The target is an OmpA family protein from Croceimicrobium.

Target sequence: MLVFFEFDSHRIQTLEAQRLFEWLDDNGNRNAQLYVLEAHADNTGPTEYNDALKLKRAETVKDFLMRQGISGRKIVIRPESEIQEQTKPDFLYRRVRIILQ

Starting binder sequence: MKELIEKLMELLSLAAEAQKNADDEKAQKKIVKEFKKIVKEFLKALNEAEDVSEEEKEILRDDLKNIVKFFRKTVKRAKARRRARQ

This is the structural model for those sequences.
């Protein structure tokens, strides 16, 4: 599942929070063994700022999942550098991907 | 990949518009028609994409399925709200 963010923000908007909540209740998504969070950043700012924003976005999604009862031990934040992406426009990067394992 | 993500975000924007205009049946019909149009355009673009691996295409199909399901629930809730007001 993709969780989208506004430009320069790490807050989950109300619509996305509702969509993520409903997704957790569907198809056994609440019962996964592992939740891998892959964060993407806007590529329009300094690299250090973008790296911090990526981490904040991933941490915000993790906190949301934990508030919904998902164990923090089941949630892993994976660095973006482990995925192939670097040349894409910045609005493609305003997201966190949740991968169930 | 840019075009595909843009279409997914446009579909979510239509879901937001459907929530905002829950009481307007004419707006709901127009939003549903546009949503279906964008879904068709997404699937065509996904099939024609040469810079997207088959693994990535499957991820995008799953995201589309989630968005379509969310949109259908949104429209259903709007219809139920209008019927409760009658």
């Amino acid at each position: 599942m993709l969780v989208f963010f506004e430009f320069d923000s790490h807050r989950i908007q109300t619509l996305e929070a509702q969509r993520l909540f409903e997704w957790l209740d569907d198809n056994g998504n609440r019962n996964a063994q592992l939740y891998v969070l892959e964060a993407h950043a806007d590529n329009t700012g300094p690299t250090e700022y973008n790296d911090a924003l990526k981490l904040k976005r991933a941490e915000t999604v993790k906190d949301f999942l934990m508030r919904q009862g998902i164990s923090g031990r089941k949630i892993v934040i994976r660095p973006e550098s482990e995925i192939q992406e670097q040349t894409k426009p910045d609005f493609l990067y305003r997201r966190v991907r949740i991968i169930l394992q | 990949m840019k075009e595909l993500i843009e279409k997914l975000m446009e579909l979510l924007s239509l879901a937001a518009e459907a929530q905002k205009n829950a009481d307007d049946e004419k707006a709901q019909k127009k939003i549903v028609k546009e949503f279906k149009k964008i879904v068709k355009e997404f699937l065509k673009a996904l099939n024609e994409a040469e810079d997207v691996s088959e693994e990535e295409k499957e991820i995008l199909r799953d995201d589309l399925k989630n968005i379509v399901k969310f949109f259908r629930k949104t429209v259903k809730r709007a219809k139920a709200r209008r019927r409760a007001r009658q």

All structures and binding outcomes described here were predicted by computation, not measured.

The first variant changed aspartate 63 to lysine and asparagine 66 to methionine, both in the binder's third helix. The starting design had no reliable placement on the target, so neither residue had known partners. The pair was predicted to be damaging. The variant also lacked a convincing pose, leaving no contacts to explain the decline, and the starting design was kept.

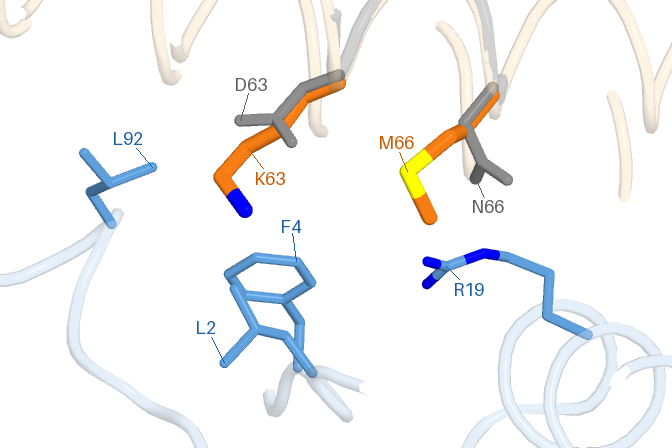
Aspartate 63 to lysine and asparagine 66 to methionine, with the old binder overlaid on the new pose, old side chains in gray, new ones in orange, and target Leu2, Phe4, Arg19 and Leu92 in blue. In every panel, a dashed line is a polar contact in that particular model; the text goes by what most predictions agree on, which may be fewer bonds.

Again from the unplaced starting design, leucine 8 to phenylalanine in the first helix was combined with aspartate 63 to glutamate. This was predicted to be advantageous, and the variant became the best design so far. Phe8 rested against target Phe4. Glu63 lay against target Met1, Leu2 and Phe4, hydrogen-bonded to the Leu2 backbone and formed a salt bridge with Arg19. Glutamate's extra methylene may have brought the acid within reach of these partners while the two aromatic rings buried surface together. The mutations could not be credited separately, and both were carried forward.

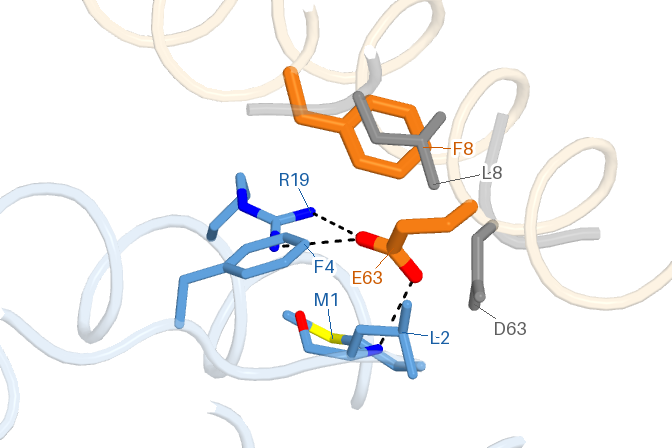
Leucine 8 to phenylalanine and aspartate 63 to glutamate, with target Met1, Leu2, Phe4 and Arg19.

Glutamate 56 to arginine and arginine 77 to tyrosine altered two third-helix residues that formed salt bridges with target Lys88 and Glu22, respectively. The mutations were predicted to be tolerated, with no real gain, and were not kept. Arg56 paired with target Asp90, and although Tyr77 found no lasting partner, the binder's Lys73 took over the bridge to Glu22. Having both charges available nearby on the target probably allowed this reshuffling.

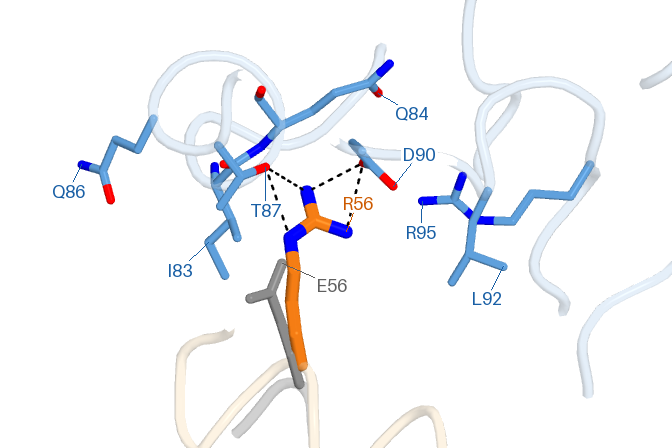
Glutamate 56 to arginine, with target residues including Asp90, Leu92 and Arg95.

Next came phenylalanine 70 to proline with lysine 73 to aspartate. Phe70 had covered Leu15, Gln18, Arg19 and Glu22 on a target helix, while Lys73 paired with target Asp26. The combination was predicted to be severely damaging, and the binder no longer docked reliably. Losing the broad ring, putting proline inside a helix and facing Asp26 with another acid could each have contributed.

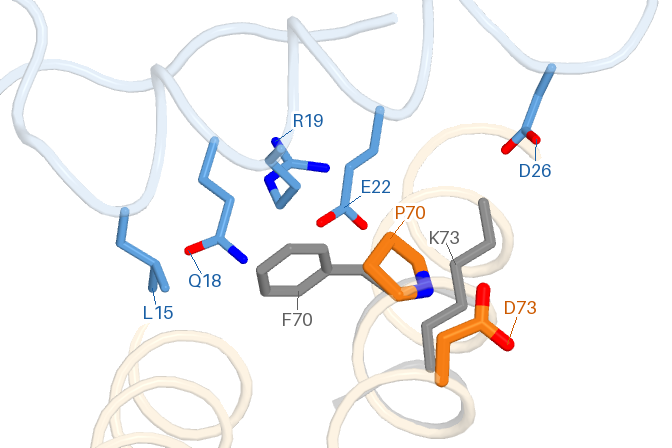
Phenylalanine 70 to proline and lysine 73 to aspartate, with the variant overlaid on the earlier pose beside target Leu15, Gln18, Arg19, Glu22 and Asp26.

Methionine 9 to glutamine replaced a first-helix side chain that leaned on target Phe4. It was predicted to be neutral and was not adopted. Gln9 only grazed target Arg94, suggesting that methionine's contact with Phe4 had contributed little.

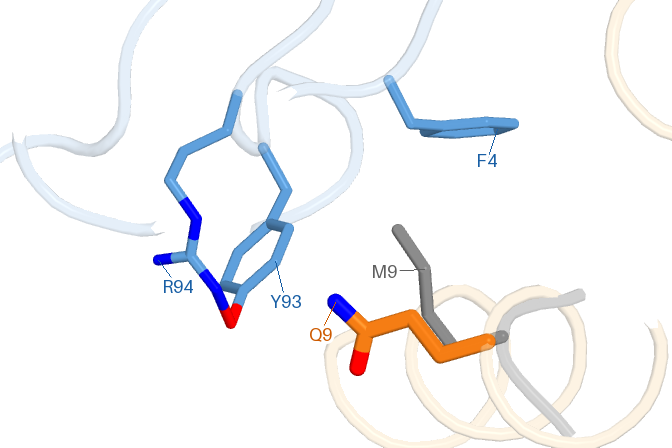
Methionine 9 to glutamine, with target Phe4, Tyr93 and Arg94.

Phenylalanine 70 to leucine and lysine 73 to arginine revisited the ring on the target helix and the partner of target Asp26. The predicted effect was strongly damaging, with no dependable pose remaining. Since arginine preserved the charge, suspicion fell on leucine covering less surface than the flat ring, although neither mutation was tested alone.

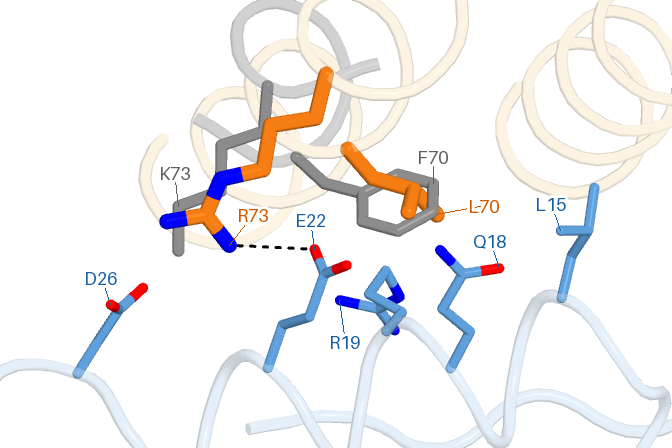
Phenylalanine 70 to leucine and lysine 73 to arginine, with target Leu15, Gln18, Arg19, Glu22 and Asp26.

Another variant joined alanine 16 to tryptophan with glutamate 56 to aspartate. Ala16, in the first helix, had just brushed target Leu15, and Glu56 paired with target Lys88. Together they were predicted to be highly damaging, and the binder could not be placed with confidence. Position 56 had already accepted arginine, so crowding by tryptophan seemed the likelier cause, though the shorter, less helix-friendly aspartate could not be excluded.

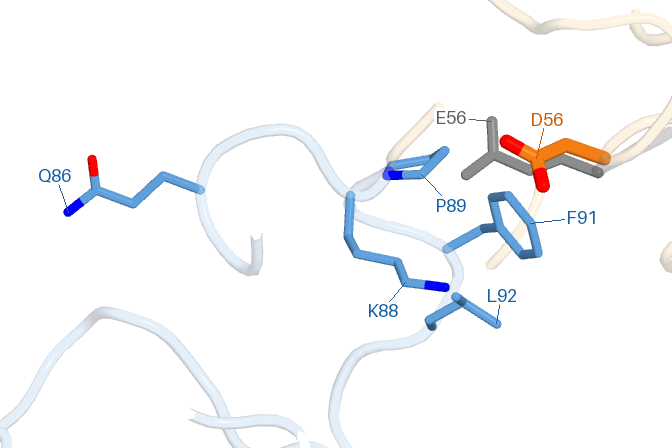
Glutamate 56 to aspartate, with target residues including Lys88, Phe91 and Leu92.

Isoleucine 59 to aspartate changed a third-helix residue that sat against Leu2 and Arg97, both on target strands. This single mutation was predicted to be severely damaging and left no reliable pose. Arg97 might have seemed a natural partner for an acid, but the site apparently needed nonpolar packing, and partly burying a carboxylate beside Leu2 would be costly.

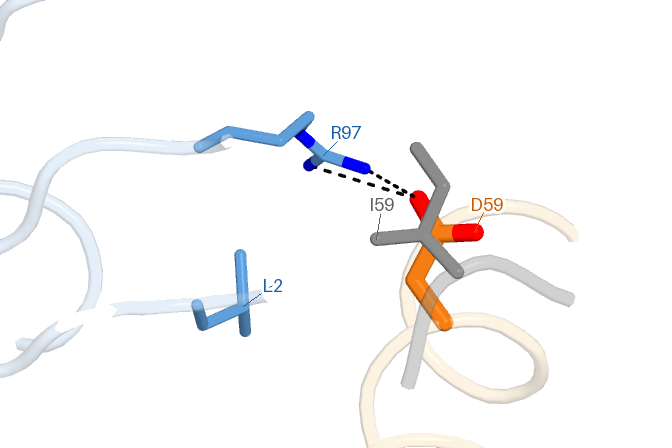
Isoleucine 59 to aspartate, with target Leu2 and Arg97.

Phenylalanine 8 to tyrosine was paired with leucine 60 to isoleucine. The old ring lay on target Phe4, and Leu60, in the third helix, made only glancing contact with target Leu2. Both together were predicted to be tolerated, and the best design so far stood. Tyr8 touched target Phe4 and Phe91, Ile60 met target Leu92, and the binder's Glu56 switched from Lys88 to Arg95. Meanwhile, binder Met9 and Leu12 lost their contacts with target Phe4 and Arg19, so gains and losses may have cancelled.

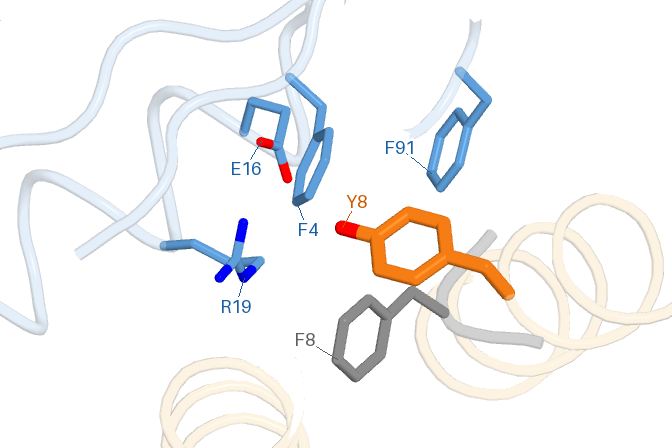
Phenylalanine 8 to tyrosine, with target Phe4, Glu16, Arg19 and Phe91.

Glutamate 6 to phenylalanine altered a first-helix position with no persistent target contact, while isoleucine 59 to leucine altered the residue against target Leu2 and Arg97. The variant was predicted to be neutral and was set aside. Phe6 found no partner, and Leu59 retained only Arg97. Binder Phe8 gained target Phe91 and Leu92, Met9 moved from target Phe4 to Phe91, and Leu12 left target Arg19. Leucine was probably close enough to isoleucine in size and hydrophobicity to substitute.

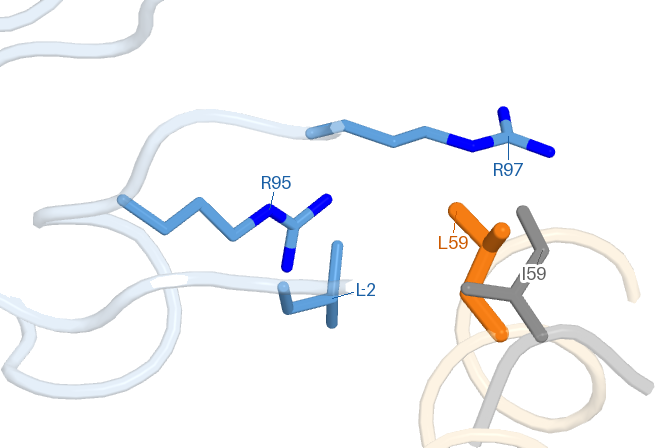
Isoleucine 59 to leucine, with target Leu2, Arg95 and Arg97.

Methionine 1 to leucine, at a binder terminus that had no stable target contact, came with arginine 77 to proline, at the salt bridge to target Glu22. The pair was predicted to be very damaging, and a credible pose was lost. That bridge had been dispensable in the tyrosine variant, so proline's disruption of the third helix was the more plausible explanation.

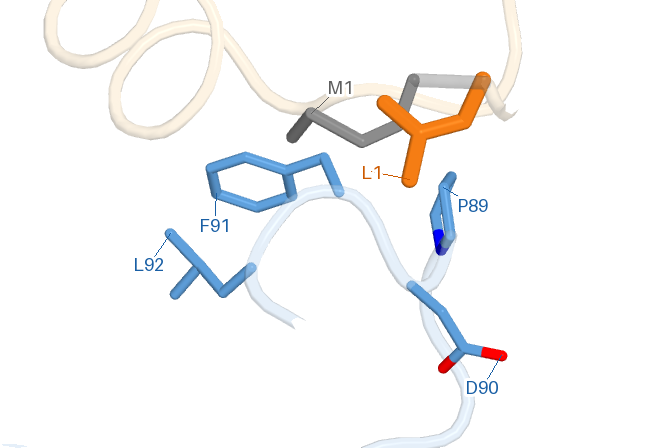
Methionine 1 to leucine, with target Pro89, Asp90, Phe91 and Leu92.

Glutamate 56 to glutamine and phenylalanine 70 to alanine changed the partner of target Lys88 and the ring spanning the target helix. This combination was predicted to be severely damaging, with no trustworthy placement. Every replacement of Phe70 had now accompanied such a collapse, whereas position 56 had tolerated charge reversal. That pointed to the missing ring, although no variant isolated it.

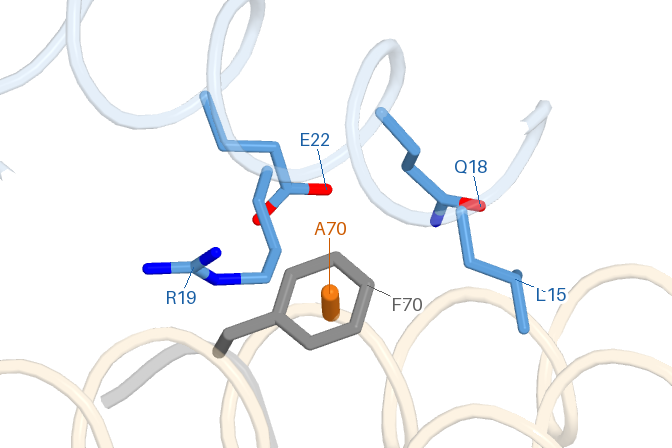
Phenylalanine 70 to alanine, with target Leu15, Gln18, Arg19 and Glu22.

Isoleucine 5 to serine changed a first-helix residue that nestled against target Phe4 and Phe91. It was predicted to be strongly advantageous and was carried forward in the new best design so far. Ser5 hydrogen-bonded to target Asp90 and the backbone of Leu92, and also lay against Leu92. Binder Phe8 gained target Leu92, while Met9 and Leu12 settled on target Phe91. The Met9 contact with target Phe4 and the Glu56 bridge to target Lys88 were lost. The small hydroxyl side chain probably anchored the helix to this stretch of the target while making room for its hydrophobic neighbours to pack.

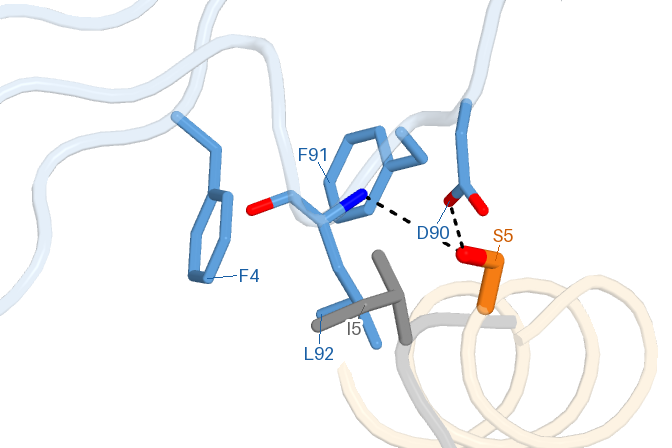
Isoleucine 5 to serine, with target Phe4, Asp90, Phe91 and Leu92.

On this background, methionine 9 to glutamine was combined with alanine 15 to valine. Met9 now lay on target Phe91, while Ala15, also in the first helix, had no regular partner. The mutations were predicted to be tolerated without benefit and were not retained. Gln9 kept the Phe91 contact, presumably through its methylenes, and Val15 merely skimmed target Leu15.

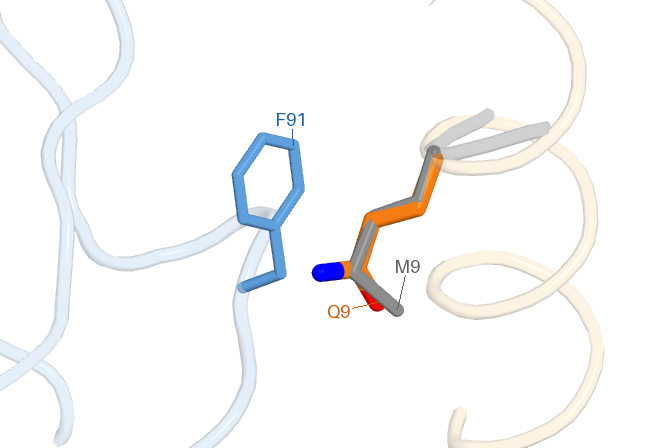
Methionine 9 to glutamine, with target Phe91.

Methionine 1 to phenylalanine and isoleucine 59 to tyrosine followed. The binder's Met1 now rested on target Leu92 and Tyr93, and Ile59 still met target Leu2 and Arg97. The two were predicted to be highly damaging, and the pose became unreliable. Either rigid ring may have been too bulky for a site that suited an aliphatic chain.

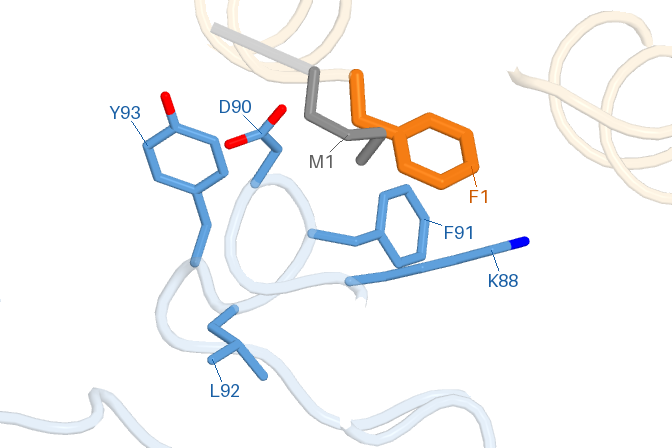
Methionine 1 to phenylalanine, with target Lys88, Asp90, Phe91, Leu92 and Tyr93.

Lysine 2 to glutamate, at a first-helix residue that only brushed target Asp90, was tried with methionine 9 to glutamine, at the contact with target Phe91. The predicted effect was neutral, and neither mutation was kept. Glu2 grazed target Lys88 and Asp90, and Gln9 again lay on Phe91. Position 2 was probably too peripheral for its charge to matter.

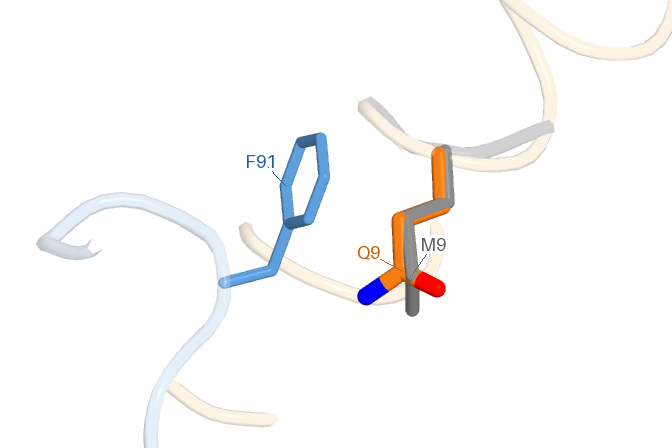
Methionine 9 to glutamine, with target Phe91.

The best design overall carried leucine 8 to phenylalanine, aspartate 63 to glutamate and isoleucine 5 to serine. It had a confidently modelled interface and was predicted to be far better than the starting design.

Final binder sequence: MKELSEKFMELLSLAAEAQKNADDEKAQKKIVKEFKKIVKEFLKALNEAEDVSEEEKEILRDELKNIVKFFRKTVKRAKARRRARQ

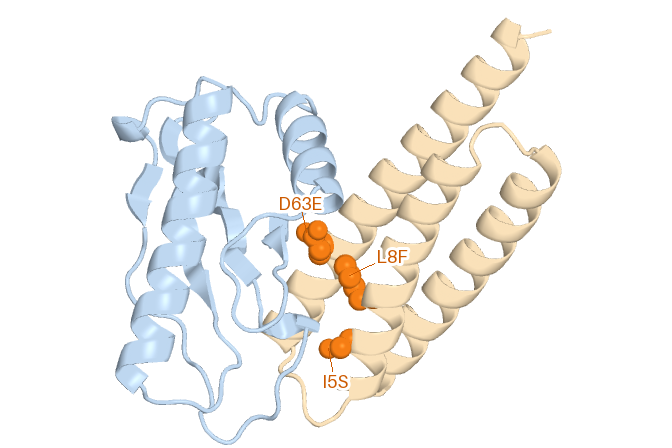
The final complex, with the target in pale blue, the binder in pale orange and the side chains that differ from the start as orange spheres.

For this target, the predictions favor a binder that engages it through the first and third helices. In the first, they favor a small hydrogen-bonding residue at position 5, facing target Asp90 and the Leu92 backbone, and an aromatic ring at 8 against target Phe4. Leu12 adds packing on target Leu15, Arg19 and Phe91. In the third helix, they favor a medium-sized aliphatic residue at 59 by target Leu2 and Arg97, glutamate at 63 reaching the target's Leu2 backbone and Arg19, and phenylalanine at 70 across the target helix. The evidence for positions 8, 63 and 70 came only from paired mutations.

Position 9 and the outer salt bridges at 56 and 77 appeared more forgiving. The predictions argue against an acid at 59 and, less certainly, against replacing Phe70, placing proline in the third helix, or adding bulky rings at 1, 16 or 59.